The binder covers a patch on a Hedgehog/Intein (Hint) domain-containing protein from Rhodovulum, where prolines, phenylalanines and a methionine lie beside a short polar helix, with charged residues around the edges.

Target sequence: MTDPSSIRGFRDCATPPGGSRGWALPGFGPMTRITTDFGDFPAQTLRVGDRVRTRRGPFKRIAWLDRVLLDEGFLALHPEALPVLIRPSAFGAGLPARDVVVSPGQRIHGPRMQPGARPQAAGQLTSGPRIMRKPELVFTYTLFHCDELVDIHVEGLWMPIPPRAPLPSAED

The starting design is an 82-residue minibinder that meets this surface mainly through helices 3 and 4.

Starting sequence: DKPEAFFEIFEDLYRALEKGLLDPSELDFDDIRALFKAAKAEAGSREEFRLHAKKGVSKFADYMDLSNFSKLVDIISDVEDE

This is the structural model for those sequences.
């Protein structure tokens, strides 16, 4: 049984309580390759201490990492948690070069990263071509941060990772 | 032997999976664990073992389901920590 309380432990300012629902937690599918100082590796192989490429500076160490299993019962009740598949060239020719699978709450910078443009949650991009919800019976997200806000590199895309450690929310 | 040599066996497994000659459910994970232990014994450091093991198993990401891939990745961590 998936433990929804571990999911609740994120500090998630983007998920309003009550009637407006989406899956706001960031996360990466297990086979999605993230650029590290030793090359691109599936998220499933990452752990605390690995160094990820960042846009504005040196490689940064993963300070915290967890994996959340979404079992069949959970996904049947919460299809808003299903992953988003980003097919090759969804953001222009060759970008990304491979399939990228992320949570609907994972934010993604546009390819030009223009001033004033904000990253969009992957779930908000499914109206575009080559970006769709991926049906799954069971799925795992890898979640991590580097203690500070960083943009990490995923198949040519830049994706912000918030700085805060996920903590159980005591808020009502 | 060098840790790379142990992971050449993974190339043969990878190609068999790629060609459909081997189902991922047929993998003997106890044998794979023994190979990882031998690779760790030949590695100059835990970090060297882990890097080569990650490179080896990452080739399988496109050819097996999450359950089997996760088992391969878990073996890396288990062997590293022994």
């Amino acid at each position: 049984m998936t433990d929804p309380s571990s999911i609740r432990g994120f500090r998630d300012c983007a998920t309003p309580p009550g009637g407006s629902r989406g899956w706001a937690l960031p996360g990466f599918g297990p086979m999605t390759r993230i650029t590290t100082d030793f090359g691109d590796f599936p998220a499933q192989t990452l752990r605390v201490g690995d160094r990820v490429r960042t846009r504005r500076g040196p490689f940064k160490r993963i300070a915290w990492l967890d994996r959340v299993l979404l079992d069949e019962g959970f996904l049947a009740l919460h299809p808003e948690a299903l992953p988003v598949l980003i097919r090759p060239s969804a953001f222009g020719a060759g970008l990304p070069a491979r399939d990228v699978v992320v949570s609907p709450g994972q934010r993604i910078h546009g390819p030009r990263m223009q001033p004033g443009a904000r990253p969009q949650a992957a779930g908000q991009l499914t109206s575009g071509p080559r970006i769709m919800r991926k049906p799954e019976l069971v799925f795992t997200y890898t979640l991590f941060h580097c203690d500070e806000l960083v943009d990490i590199h995923v198949e040519g895309l830049w994706m912000p990772i918030p700085p805060r450690a996920p903590l159980p929310s005591a808020e009502d | 032997d060098k840790p790379e040599a142990f992971f050449e066996i993974f190339e043969d497994l990878y190609r068999a999976l790629e060609k459909g000659l081997l189902d991922p459910s047929e993998l003997d994970f106890d044998d794979i664990r023994a190979l990882f232990k031998a690779a760790k014994a030949e590695a100059g450091s835990r970090e060297e073992f882990r890097l080569h093991a990650k490179k080896g198993v990452s080739k399988f990401a496109d050819y097996m389901d999450l359950s089997n891939f996760s088992k391969l990745v878990d073996i890396i961590s288990d062997v590293e920590d022994e």

All structures and binding outcomes here are computer predictions, not measurements. Each round modifies the best design so far and is compared with it, and only improvements carry forward. Residues are the binder's unless marked as the target's.

## Round 1: Asp62 and Glu80

With glutamate in place of Asp62 and lysine in place of Glu80, predicted binding is far worse. Loop residue Asp62 originally forms a salt bridge with target Arg98, and Glu80 on helix 4 forms one with target Arg47. The variant has no reliable docking. Lysine may repel the arginine, but the swaps are not tested separately.

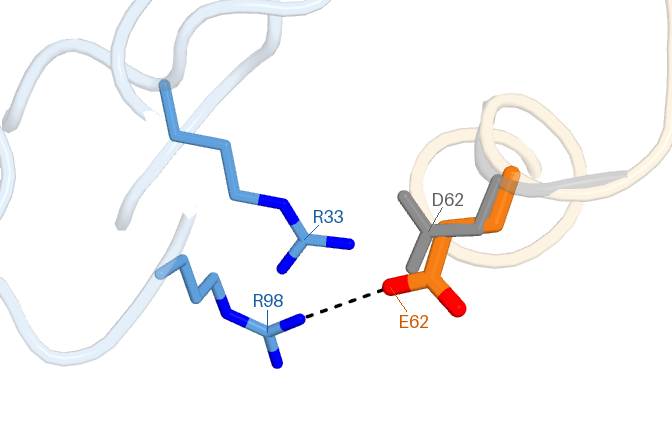
Glutamate (orange) in place of Asp62 (gray), with target Arg33 and Arg98 (blue). These views use one predicted model apiece and draw its polar contacts as dashes; only those that persist from model to model count as bonds in the text.

## Round 2: Phe69

In the presence of tyrosine in place of Phe69, modelled binding appears greatly diminished. The phenylalanine, on helix 4, nestles against target Met31, Pro42, Gln44 and Thr45. One added hydroxyl leaves no convincing complex, suggesting a site too snug or too poorly suited to burying a polar group.

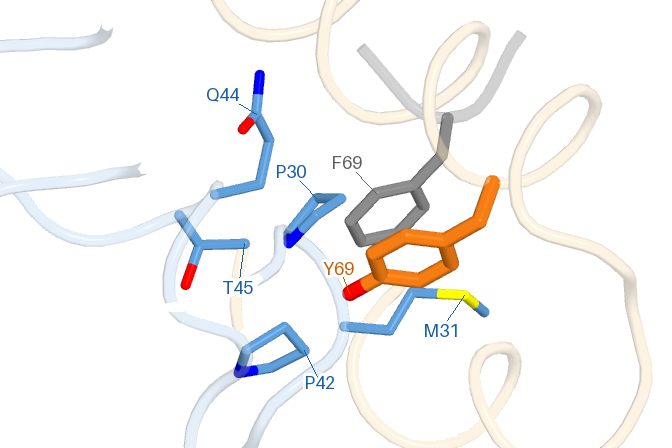
Tyrosine in place of Phe69, with target Met31, Pro42, Gln44 and Thr45.

## Round 3: Ala61 and Phe69

Introduced together, leucine in place of Ala61 and arginine in place of Phe69 are a large setback for predicted binding. Ala61, on helix 3, only grazes target Met31, Arg33 and Pro42, and the variant cannot be placed with confidence. Burying a charge at the phenylalanine's site is a plausible cause, though leucine could also crowd the interface.

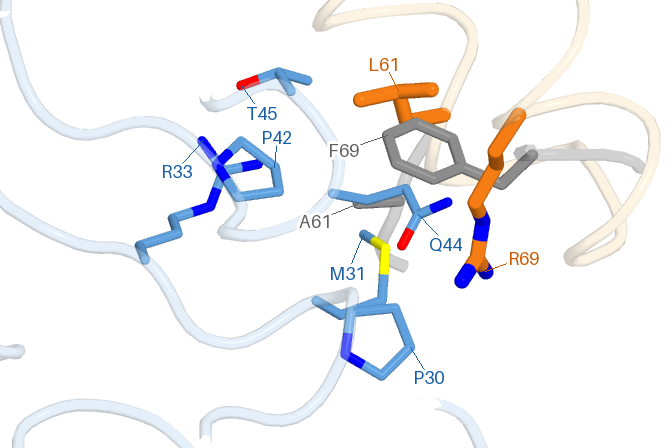
Arginine in place of Phe69 and leucine in place of Ala61, with target Met31, Arg33 and Pro42.

## Round 4: Ser58

In a word, the prediction for threonine in place of Ser58 is better. On helix 3, serine rests against target Pro42 and makes a backbone hydrogen bond to target Arg33. Threonine keeps only the proline contact, where its extra methyl may improve the fit. The swap carries forward.

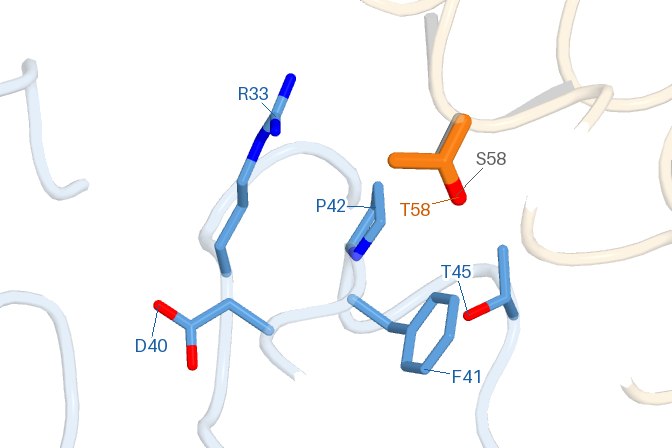
Threonine in place of Ser58, with target Arg33 and Pro42.

## Round 5: Arg50

With aspartate in place of Arg50, computed binding appears diminished. From helix 3, arginine hydrogen-bonds to the backbone of target Thr45, pairs with target Asp50 and lies against target Arg47 despite their like charges. Aspartate pairs with that arginine instead, but sits near the negative target Asp50. Helix 4 also loses contacts with target Gln44 and Thr45, so the new salt bridge apparently cannot cover the losses.

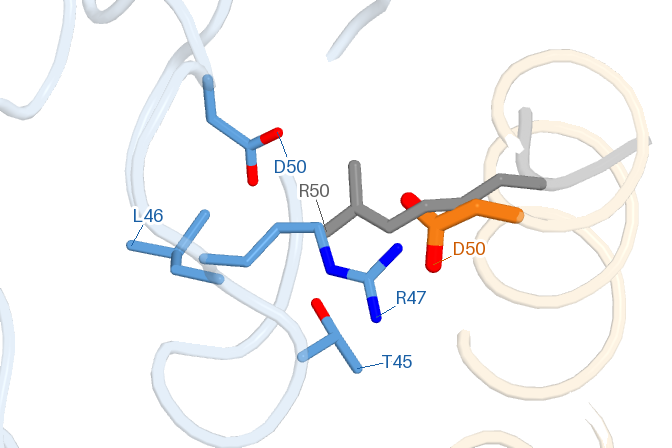
Aspartate in place of Arg50, with target Thr45, Arg47 and Asp50.

## Round 6: Thr58 and Asp65

Methionine in place of Thr58, with tryptophan in place of Asp65, is a major setback for expected binding. Thr58 sits on target Pro42, while loop residue Asp65 skims target Met31. No dependable bound arrangement emerges afterward, and either larger side chain might be too bulky.

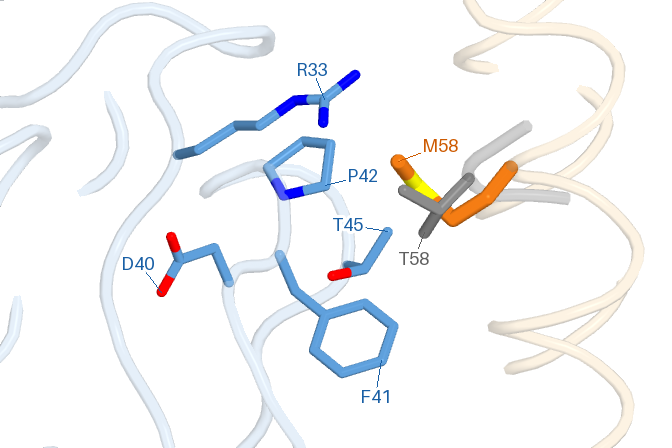
Methionine in place of Thr58, with target Phe41 and Pro42.

## Round 7: Arg50 and Val73

For histidine in place of Arg50 and glycine in place of Val73, the computed verdict is far worse. Histidine hydrogen-bonds to target Arg47 and Asp50 but lacks arginine's salt bridge and backbone bond. Glycine gives up valine's contact with target Thr45 and may loosen helix 4, which loses further contacts with target Gln44 and Thr45.

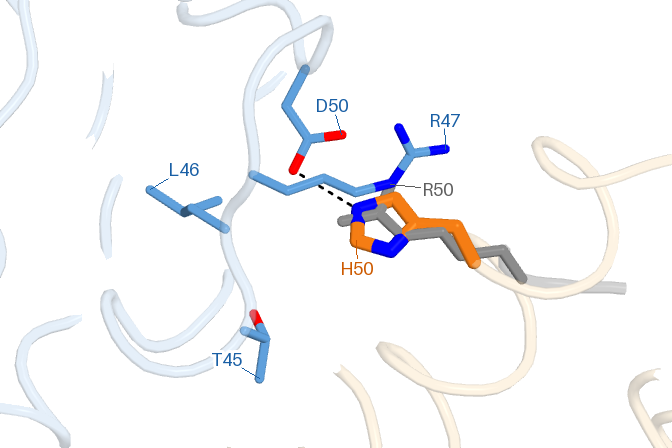
Histidine in place of Arg50, with target Thr45, Arg47 and Asp50.

## Round 8: Ser25 and Leu66

Given aspartate in place of Ser25 and glutamate in place of Leu66, predicted binding appears enhanced. Loop position 25 has no lasting target contact either way. On helix 4, leucine touches target Pro30 and Gln44, while glutamate keeps only the proline. These contacts do not explain the gain. Both swaps carry forward.

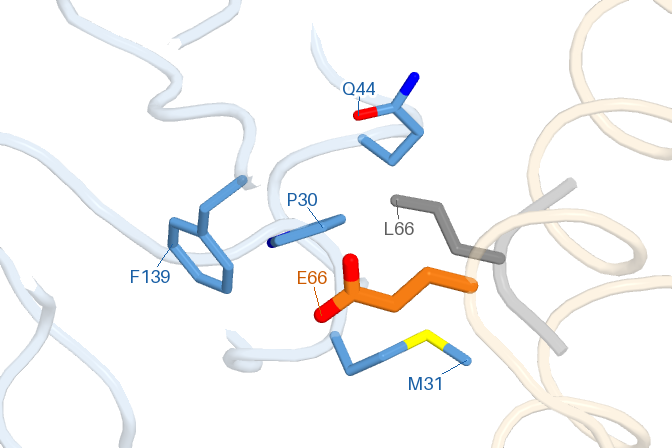
Glutamate in place of Leu66, with target Pro30 and Gln44.

## Round 9: Lys55 and Glu66

Introducing glutamate in place of Lys55 and arginine in place of Glu66 sets modelled binding back. Position 55, on helix 3, still leans on target Phe41. Arginine adds contacts with target Met31, Val138 and Phe139 and a salt bridge to target Glu136, but approaches the positive target Lys134, while Phe69 loses target Thr45. Extra contacts need not mean a better design.

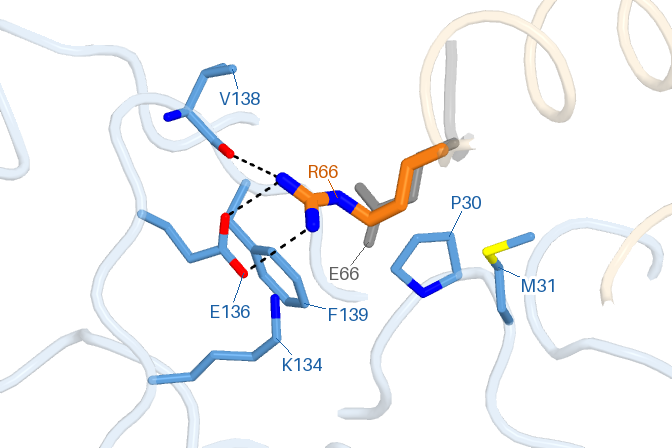
Arginine in place of Glu66, with target Lys134, Glu136 and Phe139.

## Round 10: Lys54 and Val73

The forecast for aspartate in place of Lys54 and alanine in place of Val73 is, in short, far worse. Lys54, on helix 3, lies across target Phe41 and Thr45 and pairs with target Asp50, while Val73 meets target Gln44 and Thr45. The variant docks unconvincingly, perhaps through both charge repulsion and reduced packing.

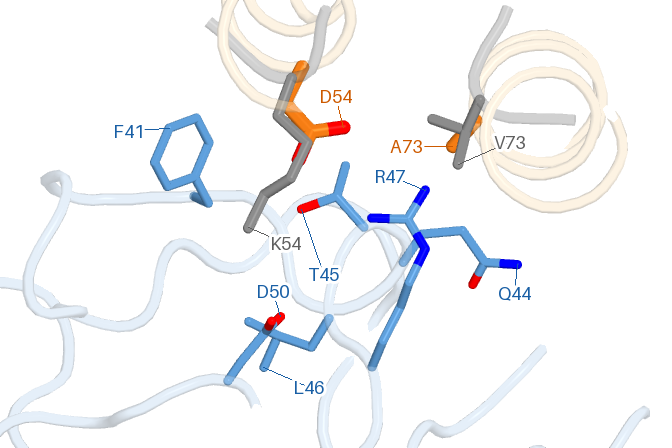
Aspartate in place of Lys54 and alanine in place of Val73, with target Phe41, Thr45 and Asp50.

## Round 11: Asp62 and Glu80

With glutamate in place of Asp62 and aspartate in place of Glu80, computed binding appears sharply diminished. Position 62 keeps its salt bridges to target Arg33 and Arg98, and position 80 its bridge to target Arg47. Yet Arg50 loses its hold on target Thr45, Arg47 and Asp50, suggesting that altered side-chain lengths shift the binder.

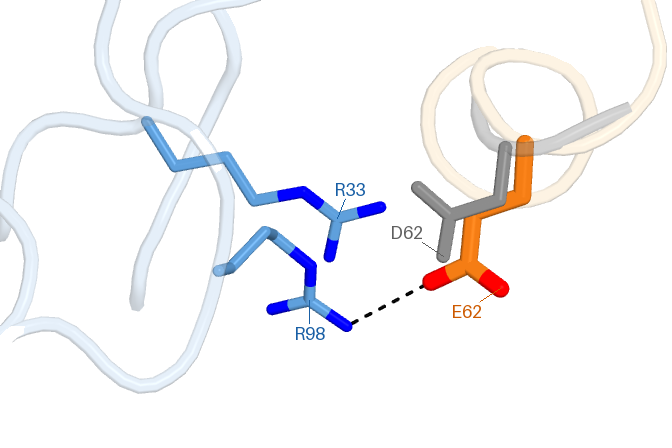
Glutamate in place of Asp62, with target Arg33 and Arg98.

## Round 12: Arg50

Introduced into this binder, glycine in place of Arg50 is a setback for predicted binding. Arginine's network shrinks to a faint contact with target Arg47. Lys54 takes over the hydrogen bond to the backbone of target Thr45, which may cushion the loss.

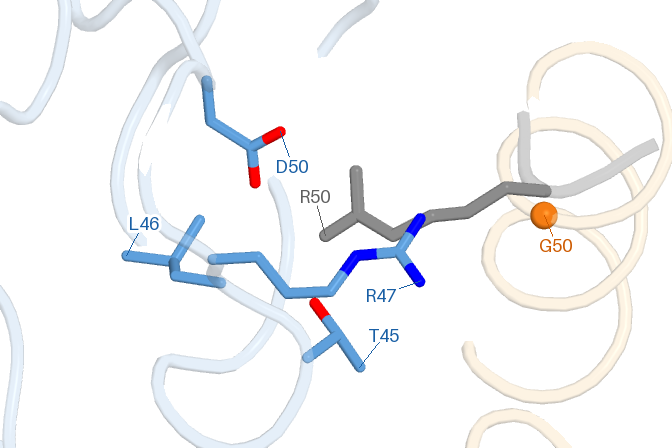
Glycine in place of Arg50, with target Thr45, Arg47 and Asp50.

## Round 13: Lys55 and Glu66

One word sums up the prediction for leucine in place of Lys55 and methionine in place of Glu66: worse. Leucine retains the contact with target Phe41, and methionine reaches beyond target Pro30 to Met31 and Phe139. The contacts offer no clear cause, although this round and round 9 both remove Lys55.

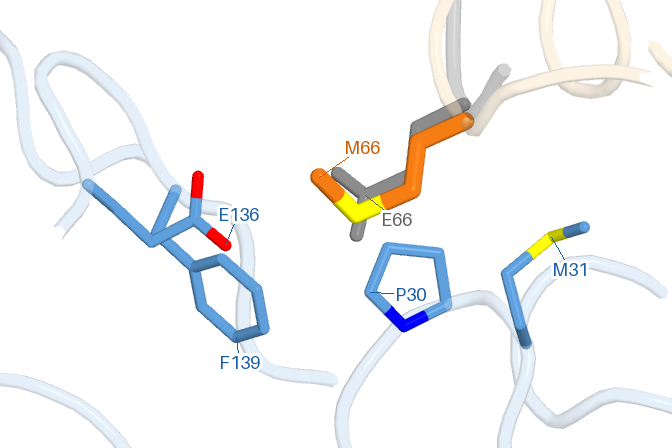
Methionine in place of Glu66, with target Pro30, Met31 and Phe139.

## Round 14: Lys54 and Asp65

With arginine in place of Lys54 and valine in place of Asp65, modelled binding appears weaker. Arginine keeps lysine's contacts and gains the backbone bond to target Thr45 as Arg50 loses it, hinting at competition. Ser77 gains a hydrogen bond to target Arg47, and position 65 still just brushes target Met31. Either swap could be responsible.

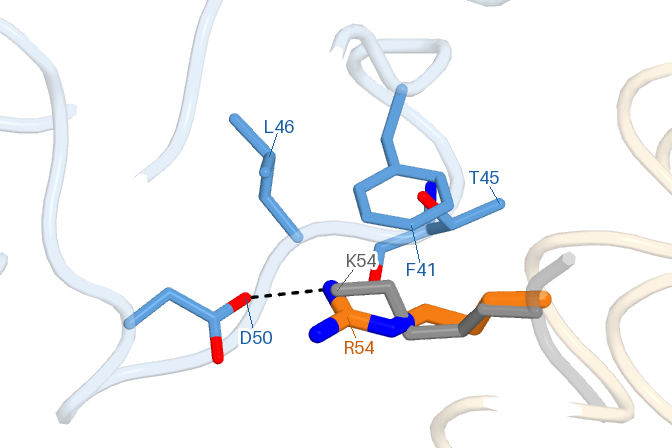
Arginine in place of Lys54, with target Phe41, Thr45 and Asp50.

## Round 15: Glu66 and Ser70

Together, aspartate in place of Glu66 and isoleucine in place of Ser70 are an improvement for predicted binding. Aspartate stays on target Pro30, though near the like-charged target Glu136. On helix 4, serine scarcely reaches target Gln44, whereas isoleucine presses against both it and target Pro30. That packing may explain the gain, even as Phe69 loses target Thr45. Both swaps carry forward.

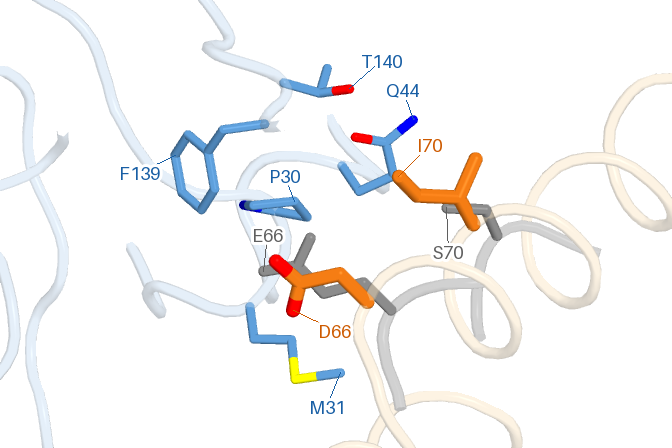
Aspartate in place of Glu66 and isoleucine in place of Ser70, with target Pro30 and Gln44.

## Round 16: Glu47

The computed effect of aspartate in place of Glu47 is, in a word, neutral. Neither side chain at this helix 3 position steadily engages the target, and Glu47 stays.

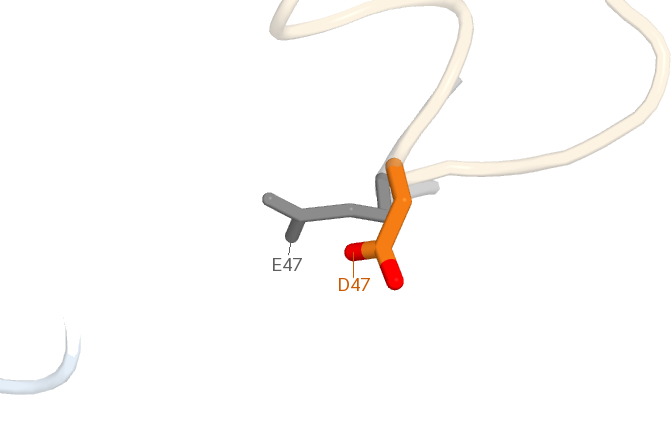
Aspartate in place of Glu47, with no target residue near enough to draw.

## Round 17: Phe69 and Glu80

With leucine in place of both Phe69 and Glu80, expected binding appears much diminished. Leu69 touches target Pro30 and Met31 but misses target Pro42 and Gln44, which the ring reaches. Leu80 forfeits the salt bridge to target Arg47, and Ala61 leaves target Met31. Both swaps plausibly contribute.

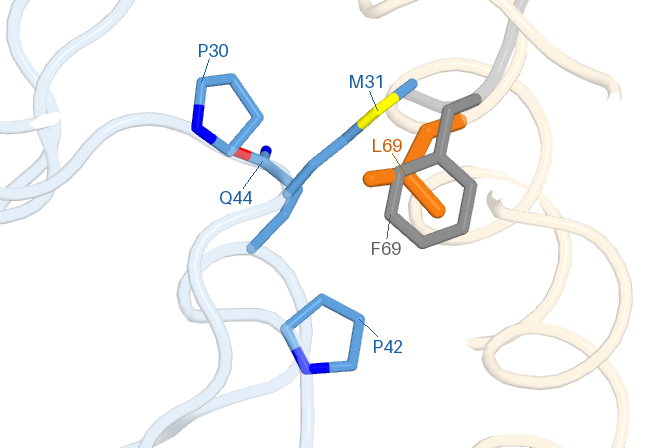
Leucine in place of Phe69, with target Pro30, Met31, Pro42 and Gln44.

## Round 18: Met64 and Asp66

Introduced as a pair, leucine in place of Met64 and methionine in place of Asp66 are roughly neutral for predicted binding. Loop position 64 still only grazes target Met31. Methionine keeps target Pro30 and adds target Val138 and Phe139, without evident benefit. Neither swap is kept.

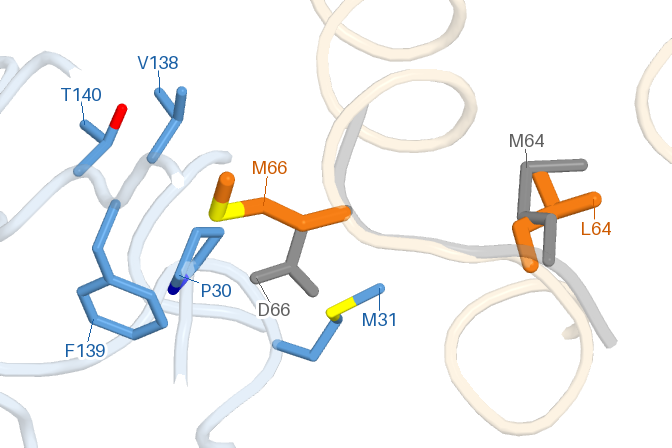
Methionine in place of Asp66 and leucine in place of Met64, with target Pro30, Met31 and Phe139.

## What the target wants

The best design overall comes from round 15. It carries Asp25, Thr58, Asp66 and Ile70, and is predicted to bind far better than the start, with a confidently modelled interface.

Final sequence: DKPEAFFEIFEDLYRALEKGLLDPDELDFDDIRALFKAAKAEAGSREEFRLHAKKGVTKFADYMDDSNFIKLVDIISDVEDE

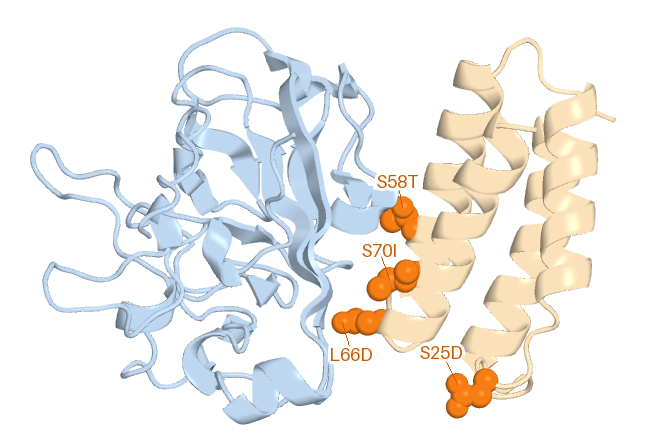
The final complex, with the target pale blue, the binder pale orange and side chains changed from the start as orange spheres.

On helix 3, the predictions favor Arg50 and Lys54 against target Thr45 and Asp50, Leu51 and Lys55 over the target's phenylalanines, and a compact threonine at 58 on target Pro42. On helix 4, they favor phenylalanine at 69, branched hydrophobic side chains at 70 and 73 beside target Gln44, and glutamate at 80 facing target Arg47. Position 66 seems more permissive, accepting acids or methionine.

Single swaps argue against aspartate or glycine at 50 and tyrosine at 69. Paired swaps, where the cause is less certain, suggest avoiding bulk at 58, smaller residues at 73, reversed charges at 54, 55 or 80, and changes to the lengths of the acids at 62 and 80.